A loop tyrosine, contacted by both antibody chains, is the most distinctive residue of this site on the YdhG-like domain-containing protein. The site also includes a strand tryptophan, a helix and several lysines and arginines. All structures below, and every gain, loss or neutral effect, are computed estimates rather than measurements.

Target: MKQLDDFYLKQEEPVKGVFLALKDIILKQDHNITHVLKYGMPFFCYKGKMFCYLWIHKKLKQPYIGIVEGKHFDEPFLIQEARSRMKIMMLNAGKDLPLEQIESILQKALNLYRSGIIKV

Starting antibody Fv: VH: EVQLVQSGAEVKKPGESLKISCKGSGYDFTGYWIGWVRQMPGKGLEWMGDIGPYNSFITYSEKFKVQVTISADKSISTAYLQWSSLKASDTAMYYCARLEDNPDLDMNIPYEYWGQGTLVTVSS VL: DIVMTQTPLSLSVTPGQPASISCRSSQSLLDDLGDNGLHWYLQKPGQSPQLLIYKASNRASGVPDRFSGSGSGTDFTLKISRVEAEDVGVYYCSQTYERPITFGQGTKVEIK

In silico complex, binder last:
Amino acid sequence: MKQLDDFYLKQEEPVKGVFLALKDIILKQDHNITHVLKYGMPFFCYKGKMFCYLWIHKKLKQPYIGIVEGKHFDEPFLIQEARSRMKIMMLNAGKDLPLEQIESILQKALNLYRSGIIKV
Amino acid sequence: EVQLVQSGAEVKKPGESLKISCKGSGYDFTGYWIGWVRQMPGKGLEWMGDIGPYNSFITYSEKFKVQVTISADKSISTAYLQWSSLKASDTAMYYCARLEDNPDLDMNIPYEYWGQGTLVTVSS
Amino acid sequence: DIVMTQTPLSLSVTPGQPASISCRSSQSLLDDLGDNGLHWYLQKPGQSPQLLIYKASNRASGVPDRFSGSGSGTDFTLKISRVEAEDVGVYYCSQTYERPITFGQGTKVEIK
């Protein structure tokens, strides 16, 4: 808990505001979501299983949402790059968050766990 | 080529301050975690803490949290380990090390690149 | 904190003979992605540590194939199929599953 708070507080704007907004958005999607710092990164778990995380793209220097089971989704805004399992949704810290698109992909990702495709 | 070059050996007295450095080259310094590892004479390796990539985030081992300060100057690709008041028990070899890039490929990443070490001797 | 325990702490090996080092963690290092956050390092006399094996079983670049790693969860093994003079040093296991990052006590390998 304290390490998670420190992670967010130490981010520089405009990324800090984006991460804080995304944290609130993700936590509101389901009451079974928990939030942990894992591998030095902010992860979100559904009933103890990691389903998404927040990070900064090394080359683009922009925030993104990582979808842990991203290989199950073919939406064109999900980028795989060299990843084998995960996909990422890039964001732009200088623009309004695409809330409907974010919530749509989060709910689709959660449904993998709710339905038992990904065992919890 | 990726290199981590540490500042030279130090001989200090108890109570003195010290700041040692680790300069990275051959890569984008801002994209990687830099960790600090202590090795006391004849002993094993101890993780002290690390400093995160872009928009730095610092994590300390509880043992070292009040003993040292970790910092970086990203404009000159340099991480630092600093004591405000050295003790004789701080006599050790200190290594910096870099984790590989996590977000693109892998979540569990080793320390692949290590500095040459900085020997700190604290004696009366 | 995750405690890493190595056995043996010291090992004398006849050149050309195999060596085996055990590492046990106080909790599972197997993550939700199926990877073990367990790594092996060699510190040769007077040198910095160097990576040998990452994620339990993957050899680092330039590491000879006589080195192999195995295990999952809490029990891990480093094997050297034929020990050579250049393999002398202290071997450490380490976990990056969670912070604080921790190391085993080390295993000193010598040639007899």

Numbering is sequential along each chain. Each variant is compared with the reference, the best design so far, and a change is carried forward only where stated.

## Step 1: heavy-chain D101N

Asp101 in CDR-H3 forms a salt bridge with target Lys58. With D101N, predicted affinity is essentially unchanged, and the start remains the reference. Asn101 has no stable partner, but contacts appear elsewhere, including a hydrogen bond from heavy-chain Asp104 to target Tyr53, which may offset the lost charge pair.

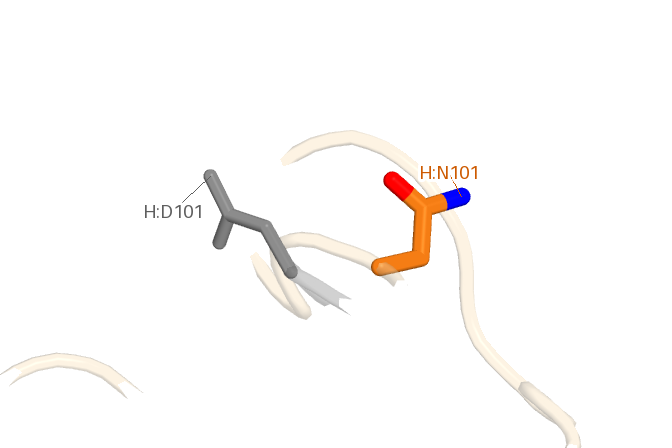
Heavy-chain D101N, with the old binder overlaid on the new pose, the old side chain gray and the new orange; target residues, elsewhere blue, are too distant to appear. In every panel, a dashed line is a polar contact in that particular model; a bond that most other predictions lack is treated as absent in the text.

## Step 2: light-chain Y97L

Tyr97 in CDR-L3 lies against target Lys38 and hydrogen-bonds to it. Y97L underperforms in silico. The variant cannot be placed reliably, but leucine's lack of a ring and hydroxyl is a plausible cause.

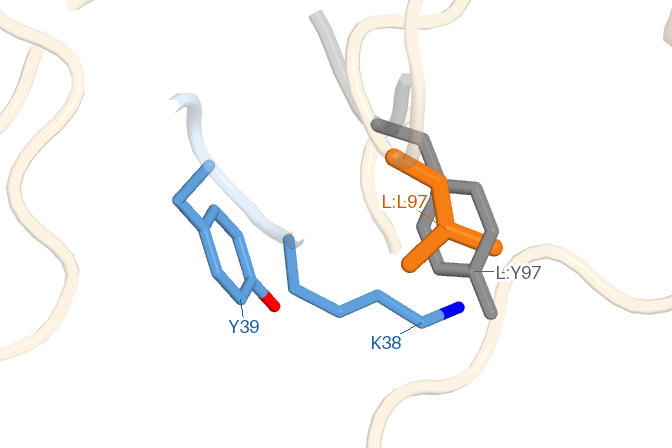
Light-chain Y97L with target Lys38 and Tyr39.

## Step 3: light-chain D32S

D32S shortens a CDR-L1 aspartate that touches target Lys49 and Met50 and hydrogen-bonds to the latter's backbone. Predicted affinity decreases sharply. The new geometry is uncertain; serine may fall short of that backbone, and it removes a negative charge from a basic neighborhood.

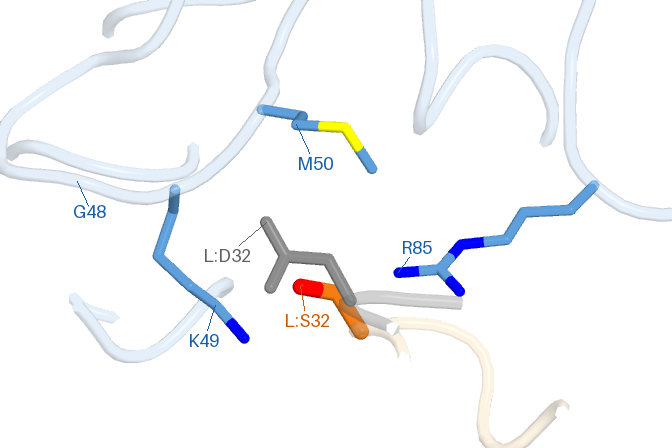
Light-chain D32S, overlaid on the reference pose, with target Lys49, Met50 and Arg85.

## Step 4: heavy-chain P53M

Pro53 in CDR-H2 rests against target Trp55. The P53M variant is inferior by the score and yields no dependable structure of the complex. A long, flexible methionine may loosen a turn that proline holds in shape.

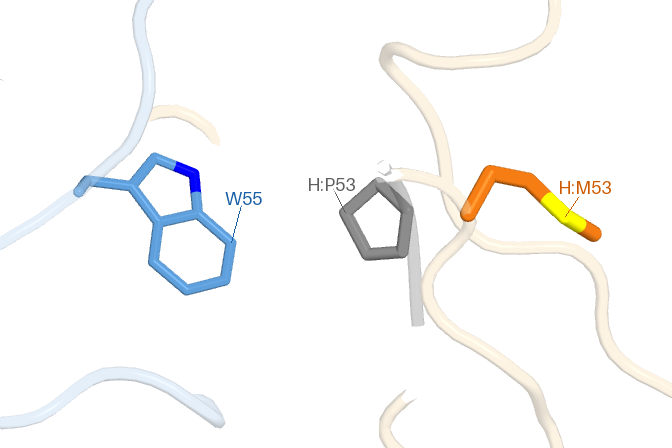
Heavy-chain P53M beside target Trp55.

## Step 5: heavy-chain N102I

N102I replaces a CDR-H3 asparagine that only grazes target Met41. Predicted affinity decreases. Isoleucine's placement is unresolved, and so slight an original contact does not explain the loss.

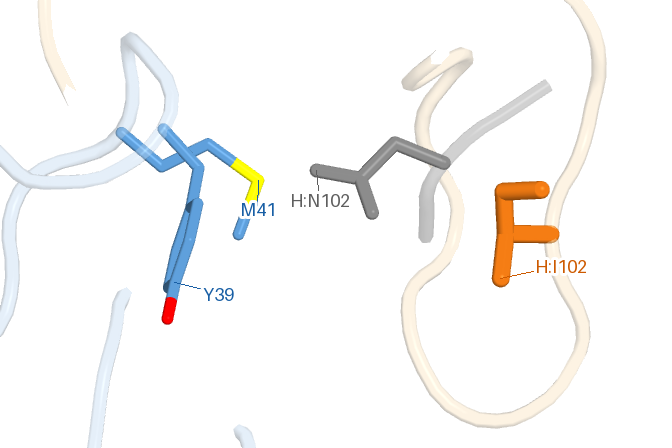
Heavy-chain N102I, overlaid on the reference pose, with target Tyr39 and Met41.

## Step 6: heavy-chain W33I

Trp33 in CDR-H1 covers target Gly40. W33I underperforms by a wide margin in silico, leaving the binding mode uncertain. Glycine exposes its backbone, which a flat ring probably covers better than a branched aliphatic group can.

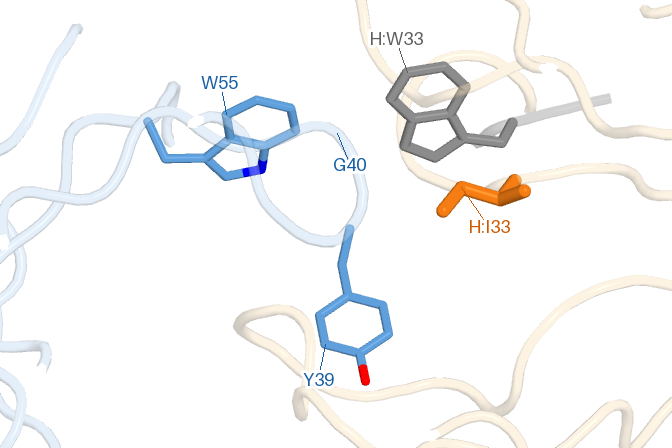
Heavy-chain W33I with target Tyr39, Gly40 and Trp55.

## Step 7: heavy-chain F57V

Phe57 in CDR-H2 sits against target Leu37 and the target's helical Asp6, Phe7 and Lys10. With F57V, predicted affinity decreases steeply. No trustworthy arrangement emerges, but valine is probably too small to span the surface between helix and strand.

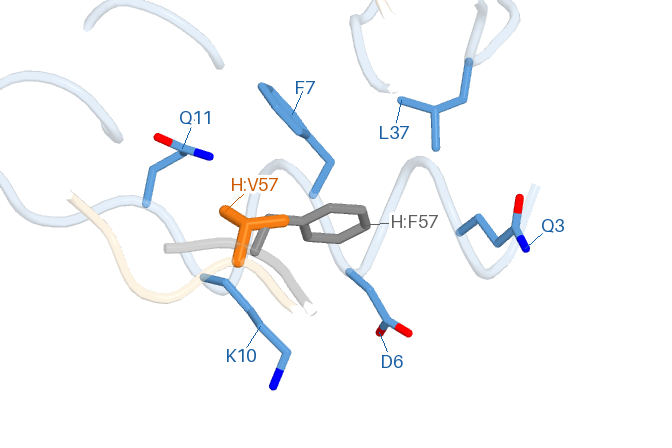
Heavy-chain F57V, overlaid on the reference pose, with target Asp6, Phe7, Lys10 and Leu37.

## Step 8: heavy-chain M107R

Met107 in CDR-H3 nestles among target Tyr39, Phe43 and Met86. By the score, M107R is far inferior. Its contacts cannot be assigned, though a positive charge likely suits neither this hydrophobic patch nor the basic residues around it.

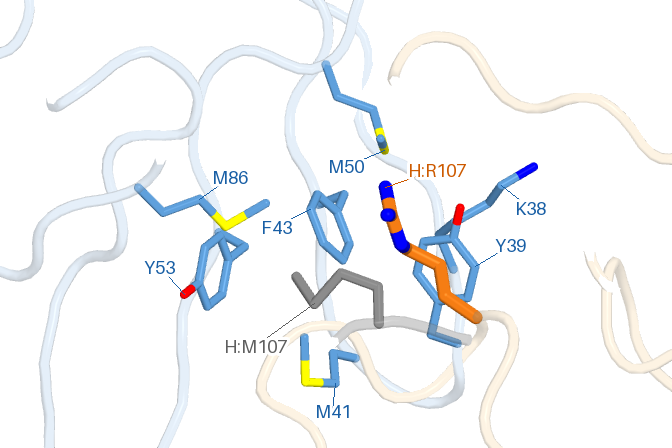
Heavy-chain M107R, overlaid on the reference pose, with target Tyr39, Phe43 and Met86.

## Step 9: light-chain D31Y

D31Y replaces a CDR-L1 aspartate that hydrogen-bonds to target Tyr39. A large decrease in predicted affinity follows. The complex is poorly defined; the bulkier side chain may disrupt that bond and crowd the target loop.

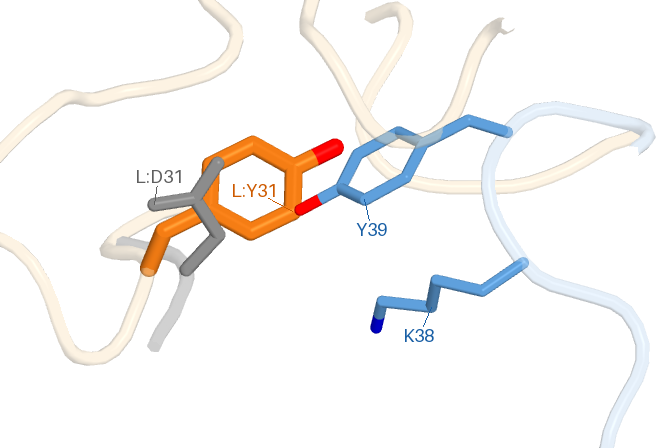
Light-chain D31Y, overlaid on the reference pose, with target Lys38 and Tyr39.

## Step 10: heavy-chain W33F

W33F alters the CDR-H1 tryptophan over target Gly40. The variant outperforms the start in silico and becomes the reference. Phe33 touches both Gly40 and Trp55 of the target, while heavy-chain Phe57, Asp101 and Pro103 gain contacts with target Gln3, Tyr39 and Phe43, respectively. Taken with W33I, this suggests that the position needs an aromatic face and accommodates the smaller ring better.

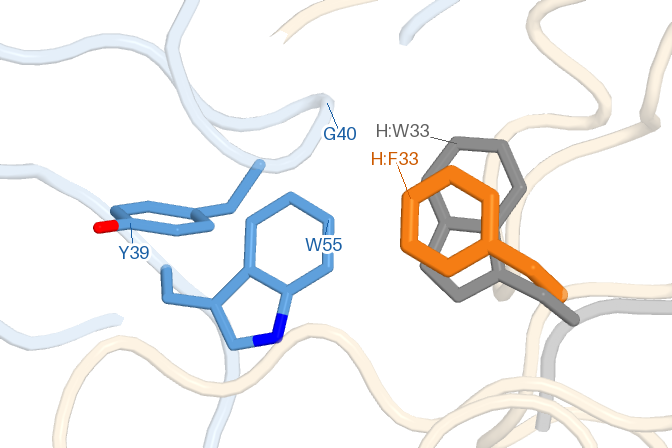
Heavy-chain W33F with target Tyr39, Gly40 and Trp55.

## Step 11: heavy-chain G31R

Gly31 in CDR-H1 hydrogen-bonds through its backbone to target Lys58. G31R is far inferior to the reference by the score. Although its orientation is unsettled, arginine plausibly adds unwelcome bulk and positive charge near target Lys58 and Lys61.

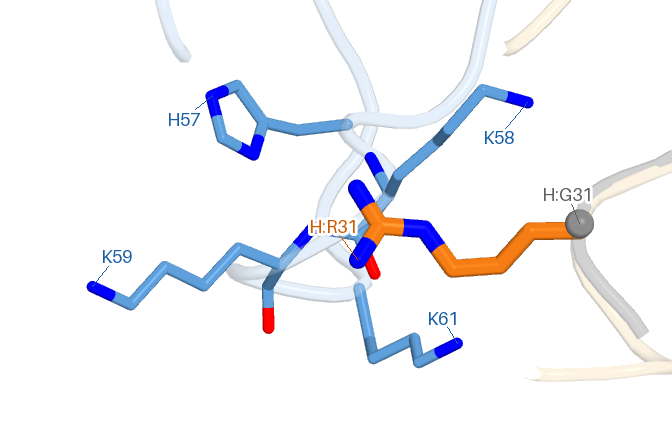
Heavy-chain G31R, overlaid on the reference pose, with target His57, Lys58, Lys59 and Lys61.

## Step 12: light-chain L33T

Leu33 in CDR-L1 contacts target Met50, Arg85 and Met86, and its backbone hydrogen-bonds to that arginine. Predicted affinity decreases greatly with L33T. Thr33 retains only packing against Arg85, and the antibody shifts: heavy-chain Thr30, Gly31 and Asp106 lose hydrogen bonds to target Lys61, Lys58 and Ser84, respectively. Leucine's nonpolar reach toward the methionines therefore seems to help seat the whole Fv.

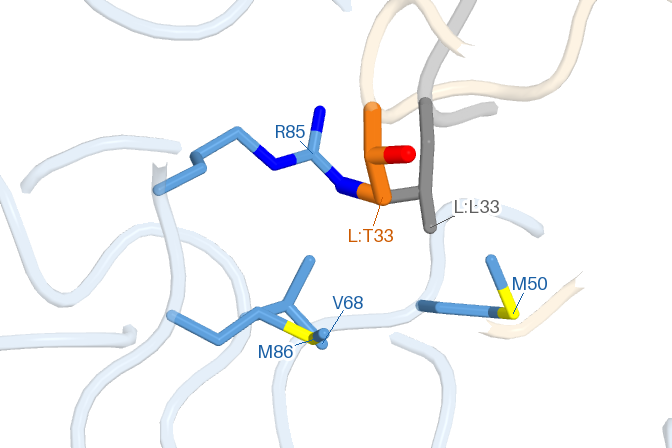
Light-chain L33T with target Met50, Val68, Arg85 and Met86.

## Step 13: heavy-chain G52Y

Gly52 in CDR-H2 makes no persistent contact with the target. With G52Y, predicted affinity increases, and the change joins W33F in the reference. Tyr52 lies against target Trp55 and hydrogen-bonds to it, and heavy-chain Asn55 gains a hydrogen bond to target Gln11. These additions apparently outweigh the packing that heavy-chain Pro53, Phe57 and Asp104 lose with target Trp55, Gln3 and Arg83, respectively.

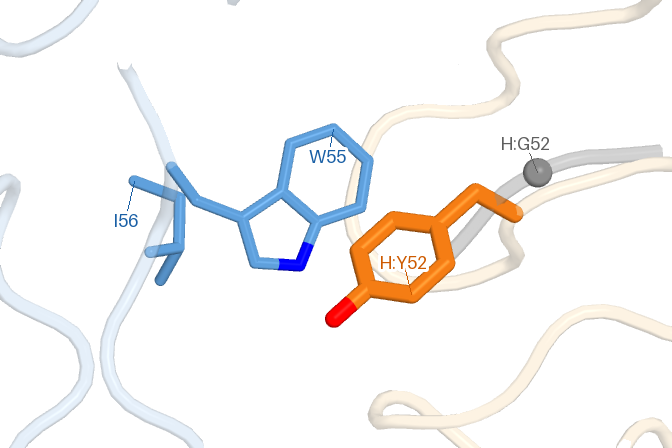
Heavy-chain G52Y with target Trp55 and Ile56.

## Step 14: light-chain G37L

G37L adds a side chain at a CDR-L1 position with no stable target partner. The variant is superior by the score and becomes the reference. The new leucine meets target Tyr39, heavy-chain Asp104 regains its packing against target Arg83, and heavy-chain Asp106 hydrogen-bonds to the side chain and backbone of target Ser84. Leucine probably fills space beside the tyrosine ring and may also steady CDR-H3.

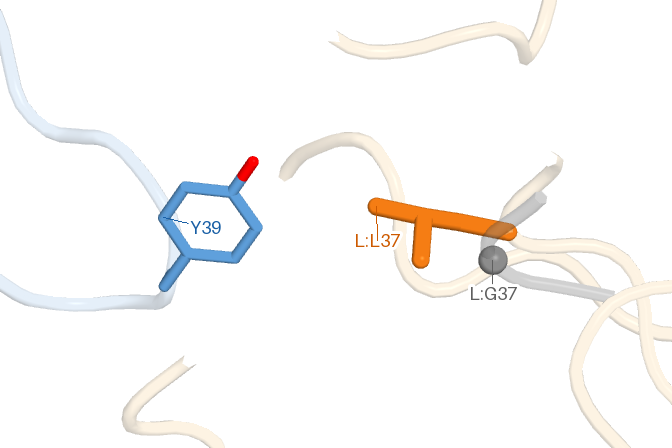
Light-chain G37L beside target Tyr39.

## Step 15: heavy-chain F57Y

F57Y adds a hydroxyl to the CDR-H2 ring that now contacts target Asp6, Phe7 and Leu37. The variant underperforms in silico, so phenylalanine stays. Tyr57 keeps only the Phe7 contact, suggesting that the polar tip displaces the ring from a largely nonpolar seat.

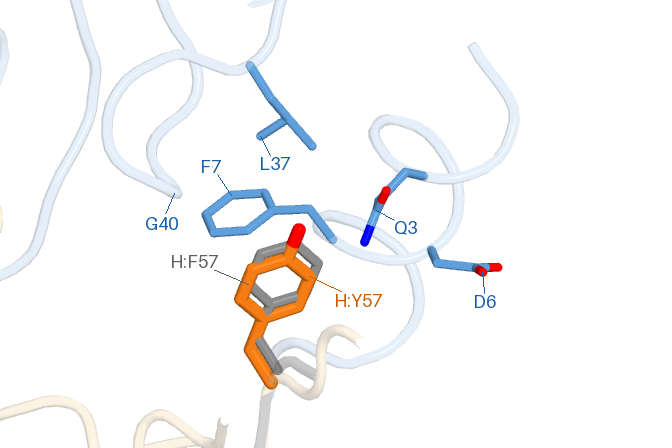
Heavy-chain F57Y with target Gln3, Asp6, Phe7, Leu37 and Gly40.

## Best design and target preferences

The best design combines heavy-chain W33F/G52Y with light-chain G37L. It far outperforms the start in silico, and its interface is predicted with confidence.

Final Fv: VH: EVQLVQSGAEVKKPGESLKISCKGSGYDFTGYFIGWVRQMPGKGLEWMGDIYPYNSFITYSEKFKVQVTISADKSISTAYLQWSSLKASDTAMYYCARLEDNPDLDMNIPYEYWGQGTLVTVSS VL: DIVMTQTPLSLSVTPGQPASISCRSSQSLLDDLGDNLLHWYLQKPGQSPQLLIYKASNRASGVPDRFSGSGSGTDFTLKISRVEAEDVGVYYCSQTYERPITFGQGTKVEIK

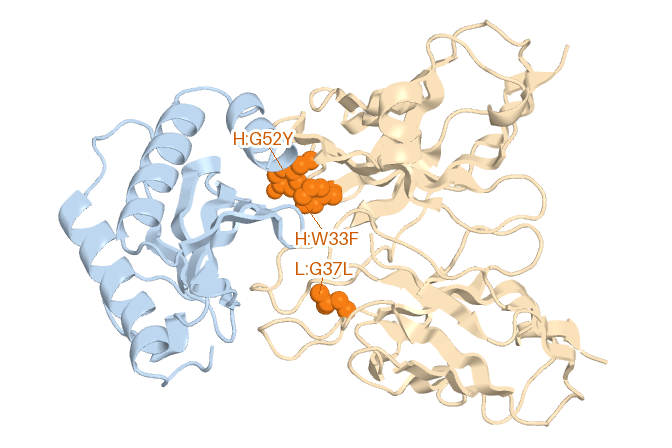
The final complex, with the target pale blue, the binder pale orange and side chains that differ from the start as orange spheres.

At the center of the site, the predictions favor fitted aromatic and nonpolar side chains: heavy-chain Phe33 over target Gly40 and Trp55, heavy-chain Tyr52 with its hydrogen bond to target Trp55, and light-chain Leu37 against target Tyr39. On the flanks, they favor an unsubstituted phenyl ring at heavy-chain position 57, facing the helix, and leucine at light-chain position 33, reaching target Met50 and Met86.

The preferred polar partners are light-chain Asp31 for target Tyr39, light-chain Asp32 for the target Met50 backbone, and light-chain Tyr97 for target Lys38. In the final model, heavy-chain Asp28, Glu100 and Asp104 pair with target Lys61, Lys58 and Arg83, respectively, although the charge at heavy-chain position 101 appears dispensable in the starting design.

The predictions also favor keeping heavy-chain Pro53, Asn102 and Met107 over the replacements tried, even though the proline and methionine show no steady target contact in the final model. They disfavor arginine at heavy-chain positions 31 and 107, tyrosine at heavy-chain 57 and light-chain 31, and smaller beta-branched side chains at heavy-chain 33 and 57 or light-chain 33.